The starting design is an 88-residue minibinder of three helices, set against a largely helical surface of a bacterial chitin-binding type-3 domain-containing protein.

Target sequence: MSITHNKGNNEMREIKAAGKSTAALLSQVFRTQIVADRATNVNAITDNMILQSASVVEYPEYEVGRAYIKGEIIRRGDLLFEVVAAHTSNAAYPVETTFAYYRLVELAHAGTLDDPIPYPETAGIVVNVKNGLYYSYKGKKYRAKANMPNCVYPPDTAGMWQWEKVV

Starting binder: DEAVARARRYQRLFRRLFDQFIAEVEQLDDDDDDDDDARRRLRAIVRRERELKREFERHIDRRGLSAAERGELWFQALIAFAKFLLNI

Predicted complex (target, then binder):
């Protein structure tokens, strides 16, 4: 068998492996930096940075029965959550609603008409809605007319005076 | 200040990733019994990546950016380089 005409393919495999190994270094380092950033309360690594990095940093998928520490970022489907307190995960405490342990990682928006805050379309995610801010939902814009902590009512909920549809 | 420290952090991390990748690719060139075309391709990859890095560094230096803006650009460069590394 000719070994020589496979050398170009073998070298490309080795270059691809070097690329993956080097990118894995970023994944390890950045995840460790987030943990340190939270442990020291510096909080300089923002949600926008975490979301930008998600295409290249391998955030682990959420697992039940795993010990988590403050500052770990976990994947749940297409969403990222930050662990805000050390605990061991349990099926009785869903990632989406257990705010003592998990916080949704989401883009920072000014909450103005031109930069509205996206309201989650995924069921089961609650939002701390602030009076006077603008939200986007299913391609439309809404203004909150009251503070609604831990809100479960999307902006298009019928009969709610607390949501005002904006054209 | 903290904006300067952040810019330096991501610049150093980018350079660490860059240097590691180049070193690994250059080790492939050391080995060898043979293939001039493969060696040429490896050297071309290294040359292109070094040239792109220099162009990016000159671009940041020319723009008169604040430390916060430099930090943002270095973070974006880090992510872009990692995307390149994953899609070779």
């Amino acid at each position: 068998m000719s070994i020589t005409h496979n050398k170009g393919n073998n070298e490309m495999r080795e270059i691809k492996a070097a690329g993956k190994s080097t990118a894995a270094l970023l994944s390890q380092v950045f995840r460790t930096q987030i943990v340190a950033d939270r442990a020291t309360n510096v909080n300089a690594i923002t949600d926008n940075m975490i979301l930008q990095s998600a295409s290249v940093v391998e955030y682990p998928e959420y697992e039940v029965g795993r010990a988590y520490i403050k500052g770990e970022i976990i994947r749940r489907g297409d969403l990222l959550f930050e662990v805000v307190a050390a605990h061991t995960s349990n099926a009785a405490y869903p990632v989406e609603t257990t705010f003592a342990y998990y916080r949704l990682v989401e883009l920072a928006h000014a909450g103005t008409l031109d930069d509205p805050i996206p309201y989650p379309e995924t069921a089961g995610i609650v939002v701390n809605v602030k009076n006077g801010l603008y939200y986007s939902y299913k391609g439309k814009k809404y203004r909150a007319k009251a503070n609604m902590p831990n809100c479960v009512y999307p902006p298009d909920t019928a009969g709610m005076w607390q949501w005002e549809k904006v054209v | 200040d903290e904006a300067v420290a952040r810019a330096r952090r991501y610049q150093r991390l980018f350079r660490r990733l860059f240097d590691q990748f180049i070193a690994e690719v250059e080790q492939l060139d050391d080995d060898d019994d043979d293939d001039d075309d493969a060696r040429r391709r490896l050297r071309a990859i290294v040359r292109r990546e070094r040239e792109l890095k220099r162009e990016f560094e000159r671009h940041i230096d020319r723009r008169g950016l604040s430390a916060a803006e430099r930090g943002e650009l270095w973070f974006q460069a880090l992510i872009a380089f990692a995307k390149f590394l994953l899609n070779i």

Binder helices 1 and 3 supply most of the interface. On helix 1, L13, L17 and F21 cover the target from I15 to V29. On helix 3, F75 meets target F30, M49 and Q52, L78 meets target L26, and I79, A82 and L86 gather around target V56.

All structures and binding effects described here come from computation, not from experiment. Each mutant carries replacements in the binder and is compared with the parent sequence, the best design up to that point.

## Mutant 1: R16E+L78F

With R16E+L78F, contact with the target should weaken. Binder residue 16 leaves target L25 and only grazes V29, while F78 keeps target L26 and adds F30. New polar contacts elsewhere, including binder R9 with target D37, evidently do not compensate. Neither replacement can be blamed individually.

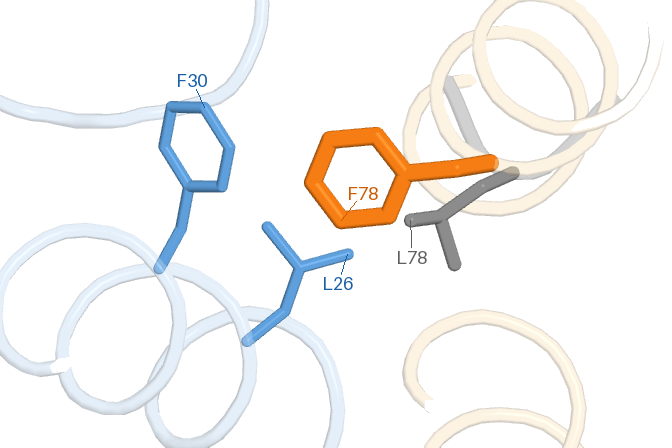
L78F beside target L26 and F30, with the old side chain in gray, the new one in orange and target residues in blue. The close-ups each come from a single predicted structure, whose polar contacts are dashed; the text counts only contacts that most of the models share.

## Mutant 2: E24R+D33E

When E24R+D33E is modeled, the complex is destabilized. R24 gains a salt bridge to target E14, but binder residue 33 loses its bridge to target K7. Helix 1 also sheds packing against target T22, L25 and L26, so the exchange of ion pairs may come at the expense of nonpolar contact.

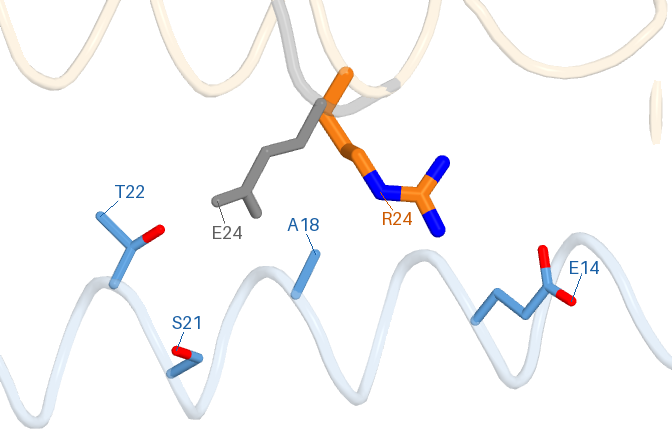
E24R with target E14, A18, S21 and T22.

## Mutant 3: L85I

Predicted binding drops with L85I. Leucine lies across target G19, T22 and A23, whereas isoleucine misses A23. Small target residues leave a shallow surface, which leucine's more distant branch point probably covers better.

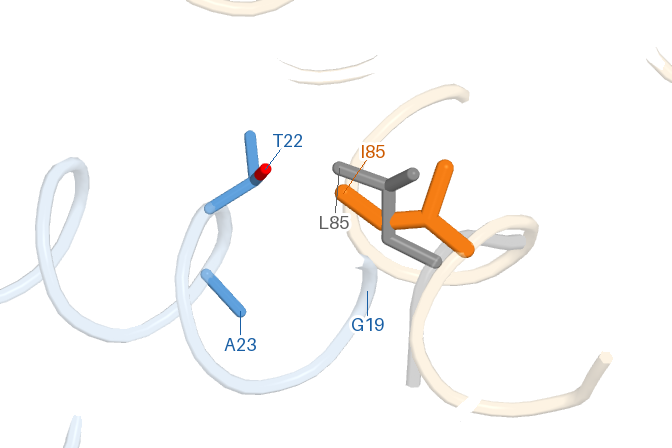
L85I over target G19, T22 and A23.

## Mutant 4: R16Q

R16Q should loosen the association. Arginine rests against target L25, presumably through its aliphatic stem, and the shorter glutamine finds no lasting partner.

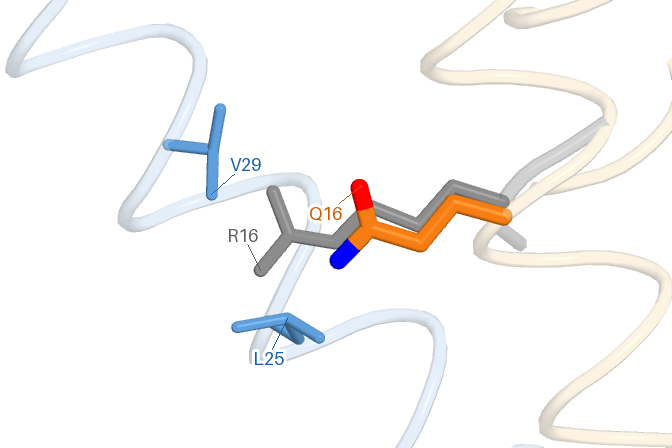
R16Q near target L25 and V29.

## Mutant 5: Y10M+L17H

Modeling Y10M+L17H leaves the complex greatly destabilized, with no reliable placement of the binder. In the parent sequence, Y10 touches target M49 and L17 sits among target T22, L25 and L26. A polar imidazole plausibly suits that leucine-rich patch poorly, although the two effects cannot be separated.

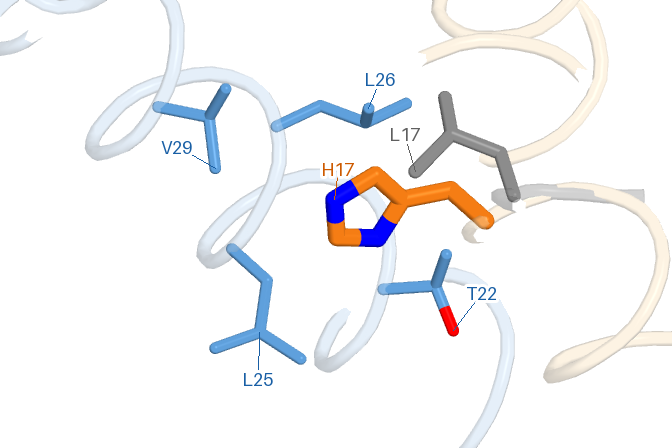
L17H with target T22, L25, L26 and V29.

## Mutant 6: E24T

Given E24T, computed binding falls. Threonine still touches target A18, but binder F21 loses target T22. A β-branched residue may disturb the helix enough to shift this neighbor.

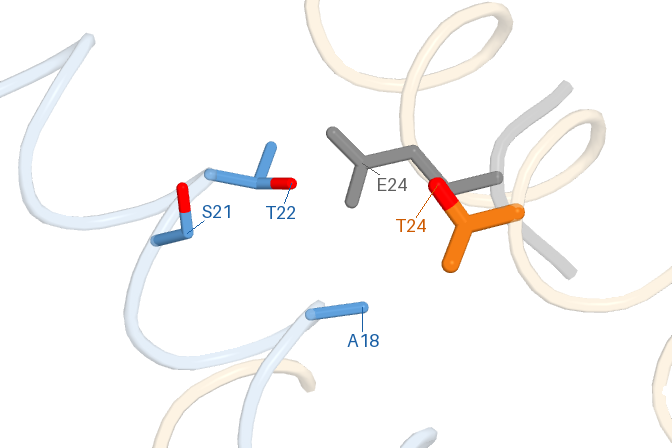
E24T beside target A18, S21 and T22.

## Mutant 7: Y10Q+L13T

When Y10Q+L13T is applied, the interaction should weaken. Both new side chains hydrogen-bond to target Q33, giving up the packing of Y10 on target M49 and of L13 on target L26 and V29. Hydrogen bonds that compete with water may repay little of that lost burial.

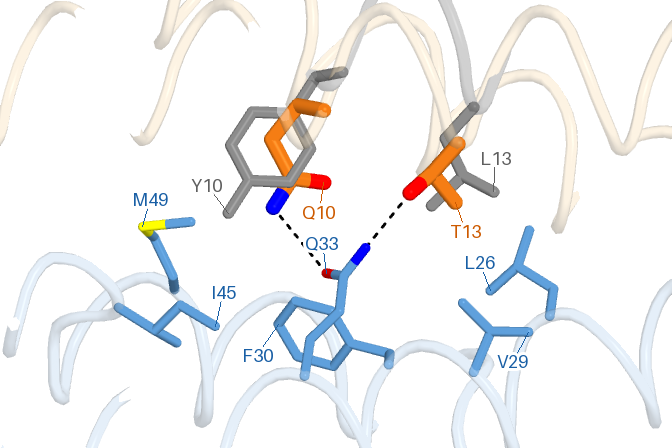
Y10Q+L13T with target L26, V29, Q33 and M49.

## Mutant 8: Y10H

The modeled complex is less stable with Y10H. Histidine touches target M49 just as tyrosine does, so the contacts do not account for the decline.

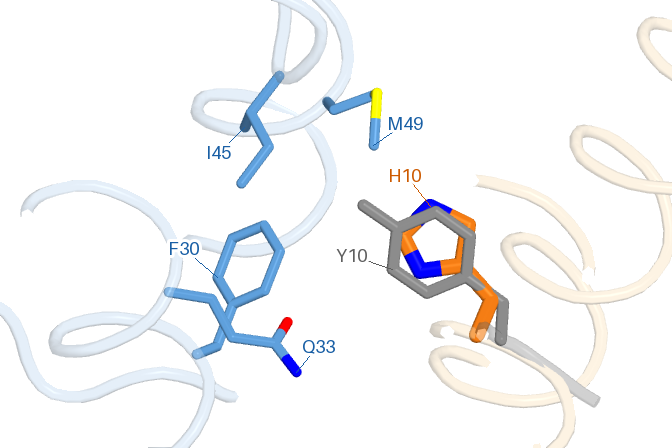
Y10H near target F30, Q33, I45 and M49.

## Mutant 9: F75Y+I79S

Predicted binding drops steeply with F75Y+I79S, and no dependable arrangement of the complex emerges. The parent's F75 packs against target F30, M49 and Q52, and its I79 against target S53 and V56. Bringing hydroxyl groups to both sites while shrinking one side chain likely undermines a hydrophobic anchor.

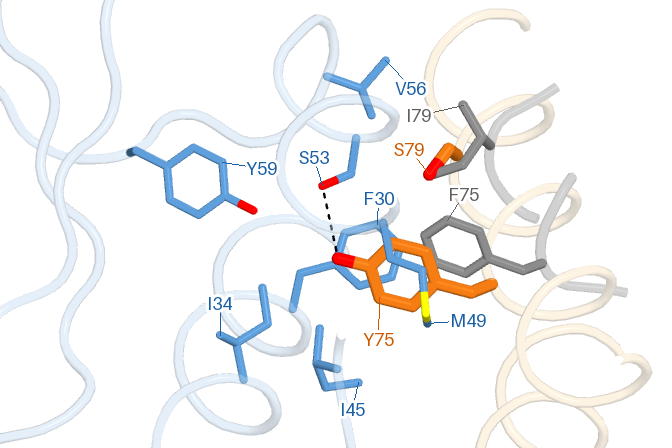
F75Y+I79S with target F30, M49, S53 and V56.

## Mutant 10: D34R+F75R

With D34R+F75R, the hold on the target should weaken greatly. The binder's position again becomes uncertain. D34 only brushes target K7, where arginine would bring a like charge. The likelier cost is a charge replacing the F75 ring beside target F30 and M49, though this pair cannot establish that.

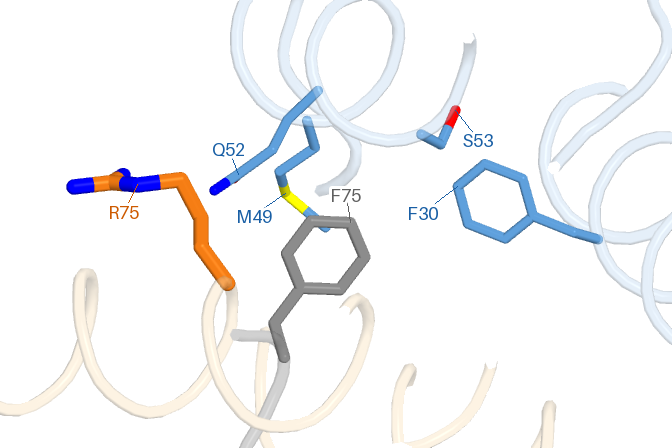
F75R with target F30, M49, Q52 and S53.

## Mutant 11: L78I

When L78I is modeled, the complex is greatly stabilized. Isoleucine keeps target L26 and adds F30. Helix 1 contacts also shift: binder R6 reaches target D37 and A44, and R9 forms a salt bridge with D37, while Y10, L13 and R16 release target M49, L26 and L25, respectively.

Mutant 1 also reaches F30 and D37, so those contacts alone are no guarantee. Isoleucine's compact shape may seat the binder better. L78I enters the parent sequence.

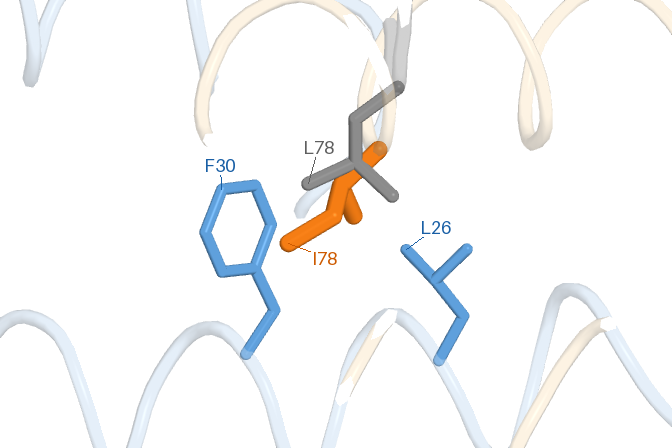
L78I against target L26 and F30.

## Mutant 12: L28I

Computed binding stays about level with L28I. Isoleucine retains target E14 and I15 and adds E11, and binder D34 pairs with target K7. These peripheral gains seem to matter little, and L28 stays.

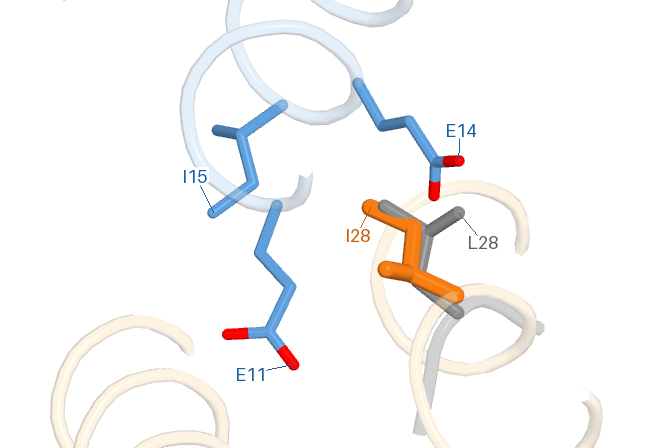
L28I with target E11, E14 and I15.

## Mutant 13: L17F+A82G

Applying L17F+A82G should strengthen contact with the target. F17 covers target L25, L26 and V29, as leucine does in the parent, while G82 nearly withdraws from target L26 and V56. Binder L13 moves from target V29 and F30 to Q33, Q20 meets target T22, and E24 hydrogen-bonds to target S21.

The larger ring and smaller residue may complement each other around target L26, but neither is tested alone. Both join the parent sequence.

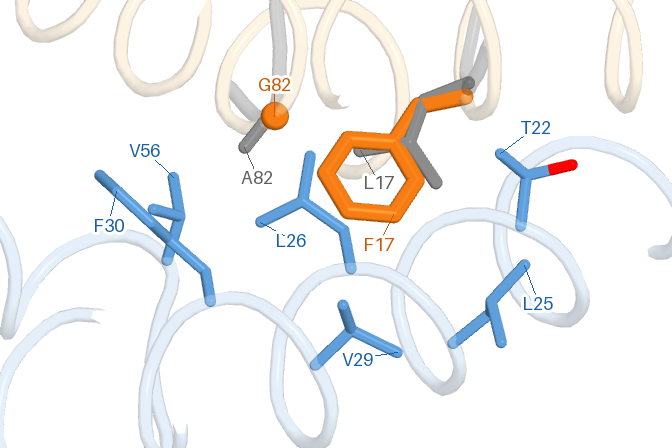
L17F+A82G around target L25, L26, V29 and V56.

## Mutant 14: Q11G

In the model, Q11G leaves the complex essentially unaffected. Neither side chain holds a steady contact with the target, consistent with a position outside the interface. The parent keeps Q11.

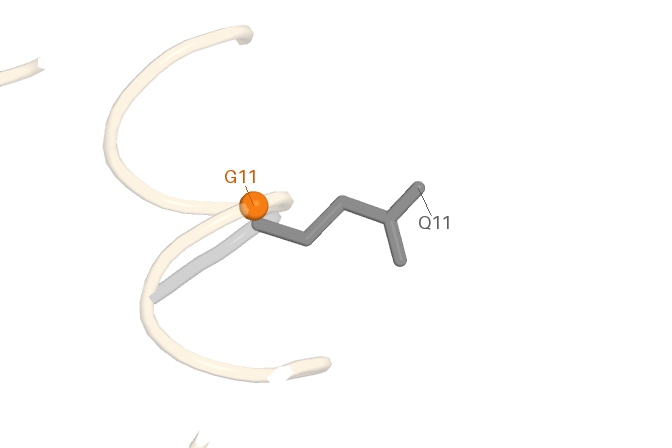
Q11G, with no target residue close enough to be drawn.

## Mutant 15: L13A

Given L13A, predicted binding falls sharply. Alanine cannot reach target Q33. Binder E2 also loses target N41, and R6 loses target D37, although Y10 regains target M49. Leucine's bulk appears to brace the beginning of helix 1 against the target.

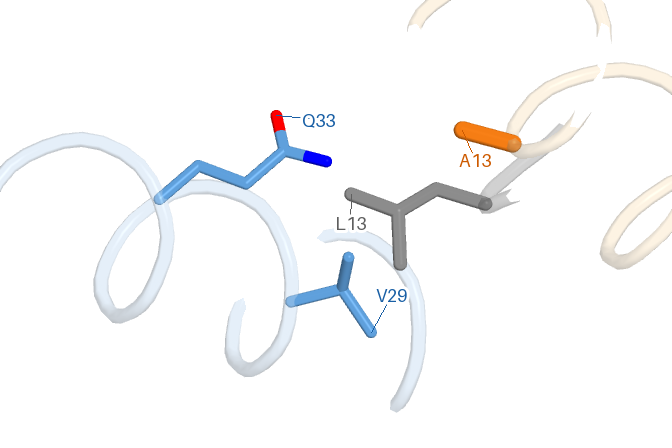
L13A beside target V29 and Q33.

## Mutant 16: D35S+I88V

With D35S+I88V, the association should persist largely unchanged. S35 lets go of target K7, and V88 keeps target I15 but loses K16. Both lie in binder loops, where these contacts appear dispensable. Neither replacement is retained.

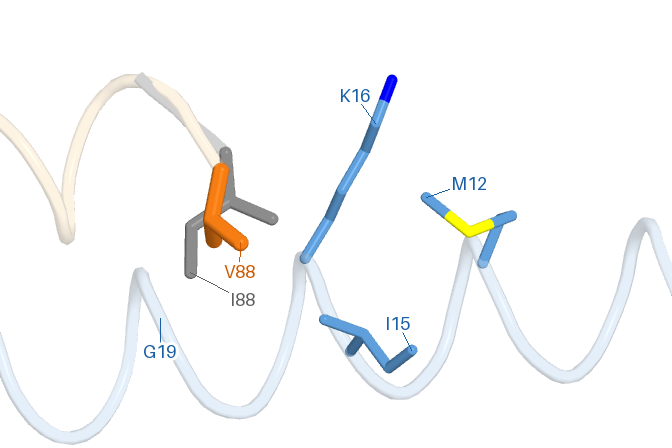
I88V with target M12, I15, K16 and G19.

## Mutant 17: F75Y

When F75Y is modeled alone, the complex is severely destabilized. Tyrosine keeps target F30 and M49 and hydrogen-bonds to the M49 backbone, but loses target I34. Binder E2 and R6 also part from target N41 and D37. Accommodating the hydroxyl probably displaces the ring and the binder with it, which suggests that F75Y contributes to the decline of mutant 9.

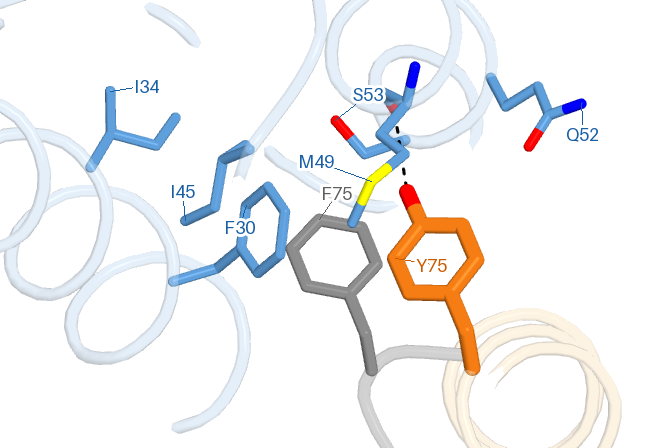
F75Y among target F30, I34, I45 and M49.

## Mutant 18: I88V

Expected binding holds roughly steady with I88V alone. Valine again keeps target I15 and loses K16, and the hydrogen bond from binder E24 to target S21 disappears. The terminus seems tolerant of a smaller side chain, but without a gain, I88 stays.

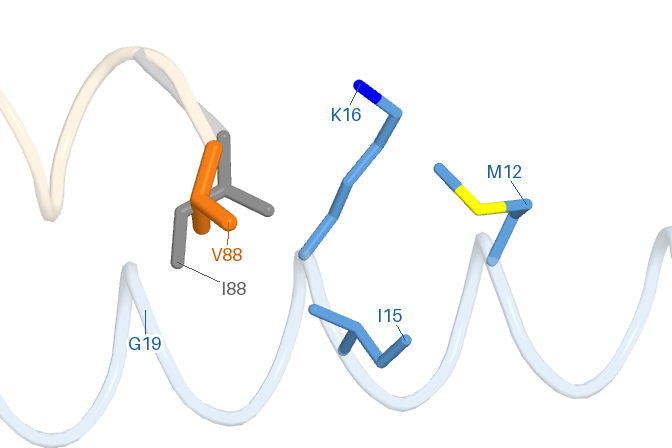
I88V near target I15 and K16.

## What the target favors

The best design carries L17F+L78I+A82G. It has a confidently modeled interface and is predicted to bind far better than the starting design.

Final binder: DEAVARARRYQRLFRRFFDQFIAEVEQLDDDDDDDDDARRRLRAIVRRERELKREFERHIDRRGLSAAERGELWFQAIIAFGKFLLNI

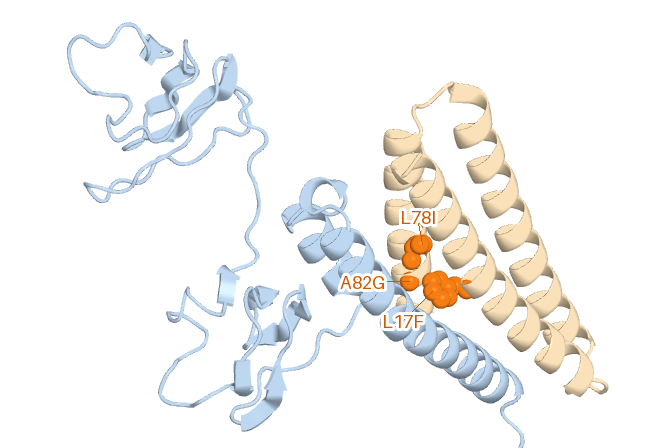
The final complex, with the target in pale blue, the binder in pale orange and the side chains that differ from the start as orange spheres.

The predictions favor closely fitted nonpolar side chains over the target patch formed by L25, L26, V29, F30, I34 and M49. On the binder, this means phenylalanine at 75, isoleucine at 78, and phenylalanine at 17 together with glycine at 82. Leucine is preferred to alanine at 13, against target Q33, and to isoleucine at 85, over target G19, T22 and A23. Binder F21, I79 and L86 extend the packing, though none is varied alone.

Polar contacts border this core, including binder R9 and Y10 with target D37 and binder E24 with target S21. The models favor keeping Y10, R16 and E24, while positions 11, 28, 35 and 88 tolerate the replacements tried. They disfavor polar or charged groups in the core, even a single hydroxyl at 75, and trading hydrophobic packing for a new hydrogen bond or salt bridge.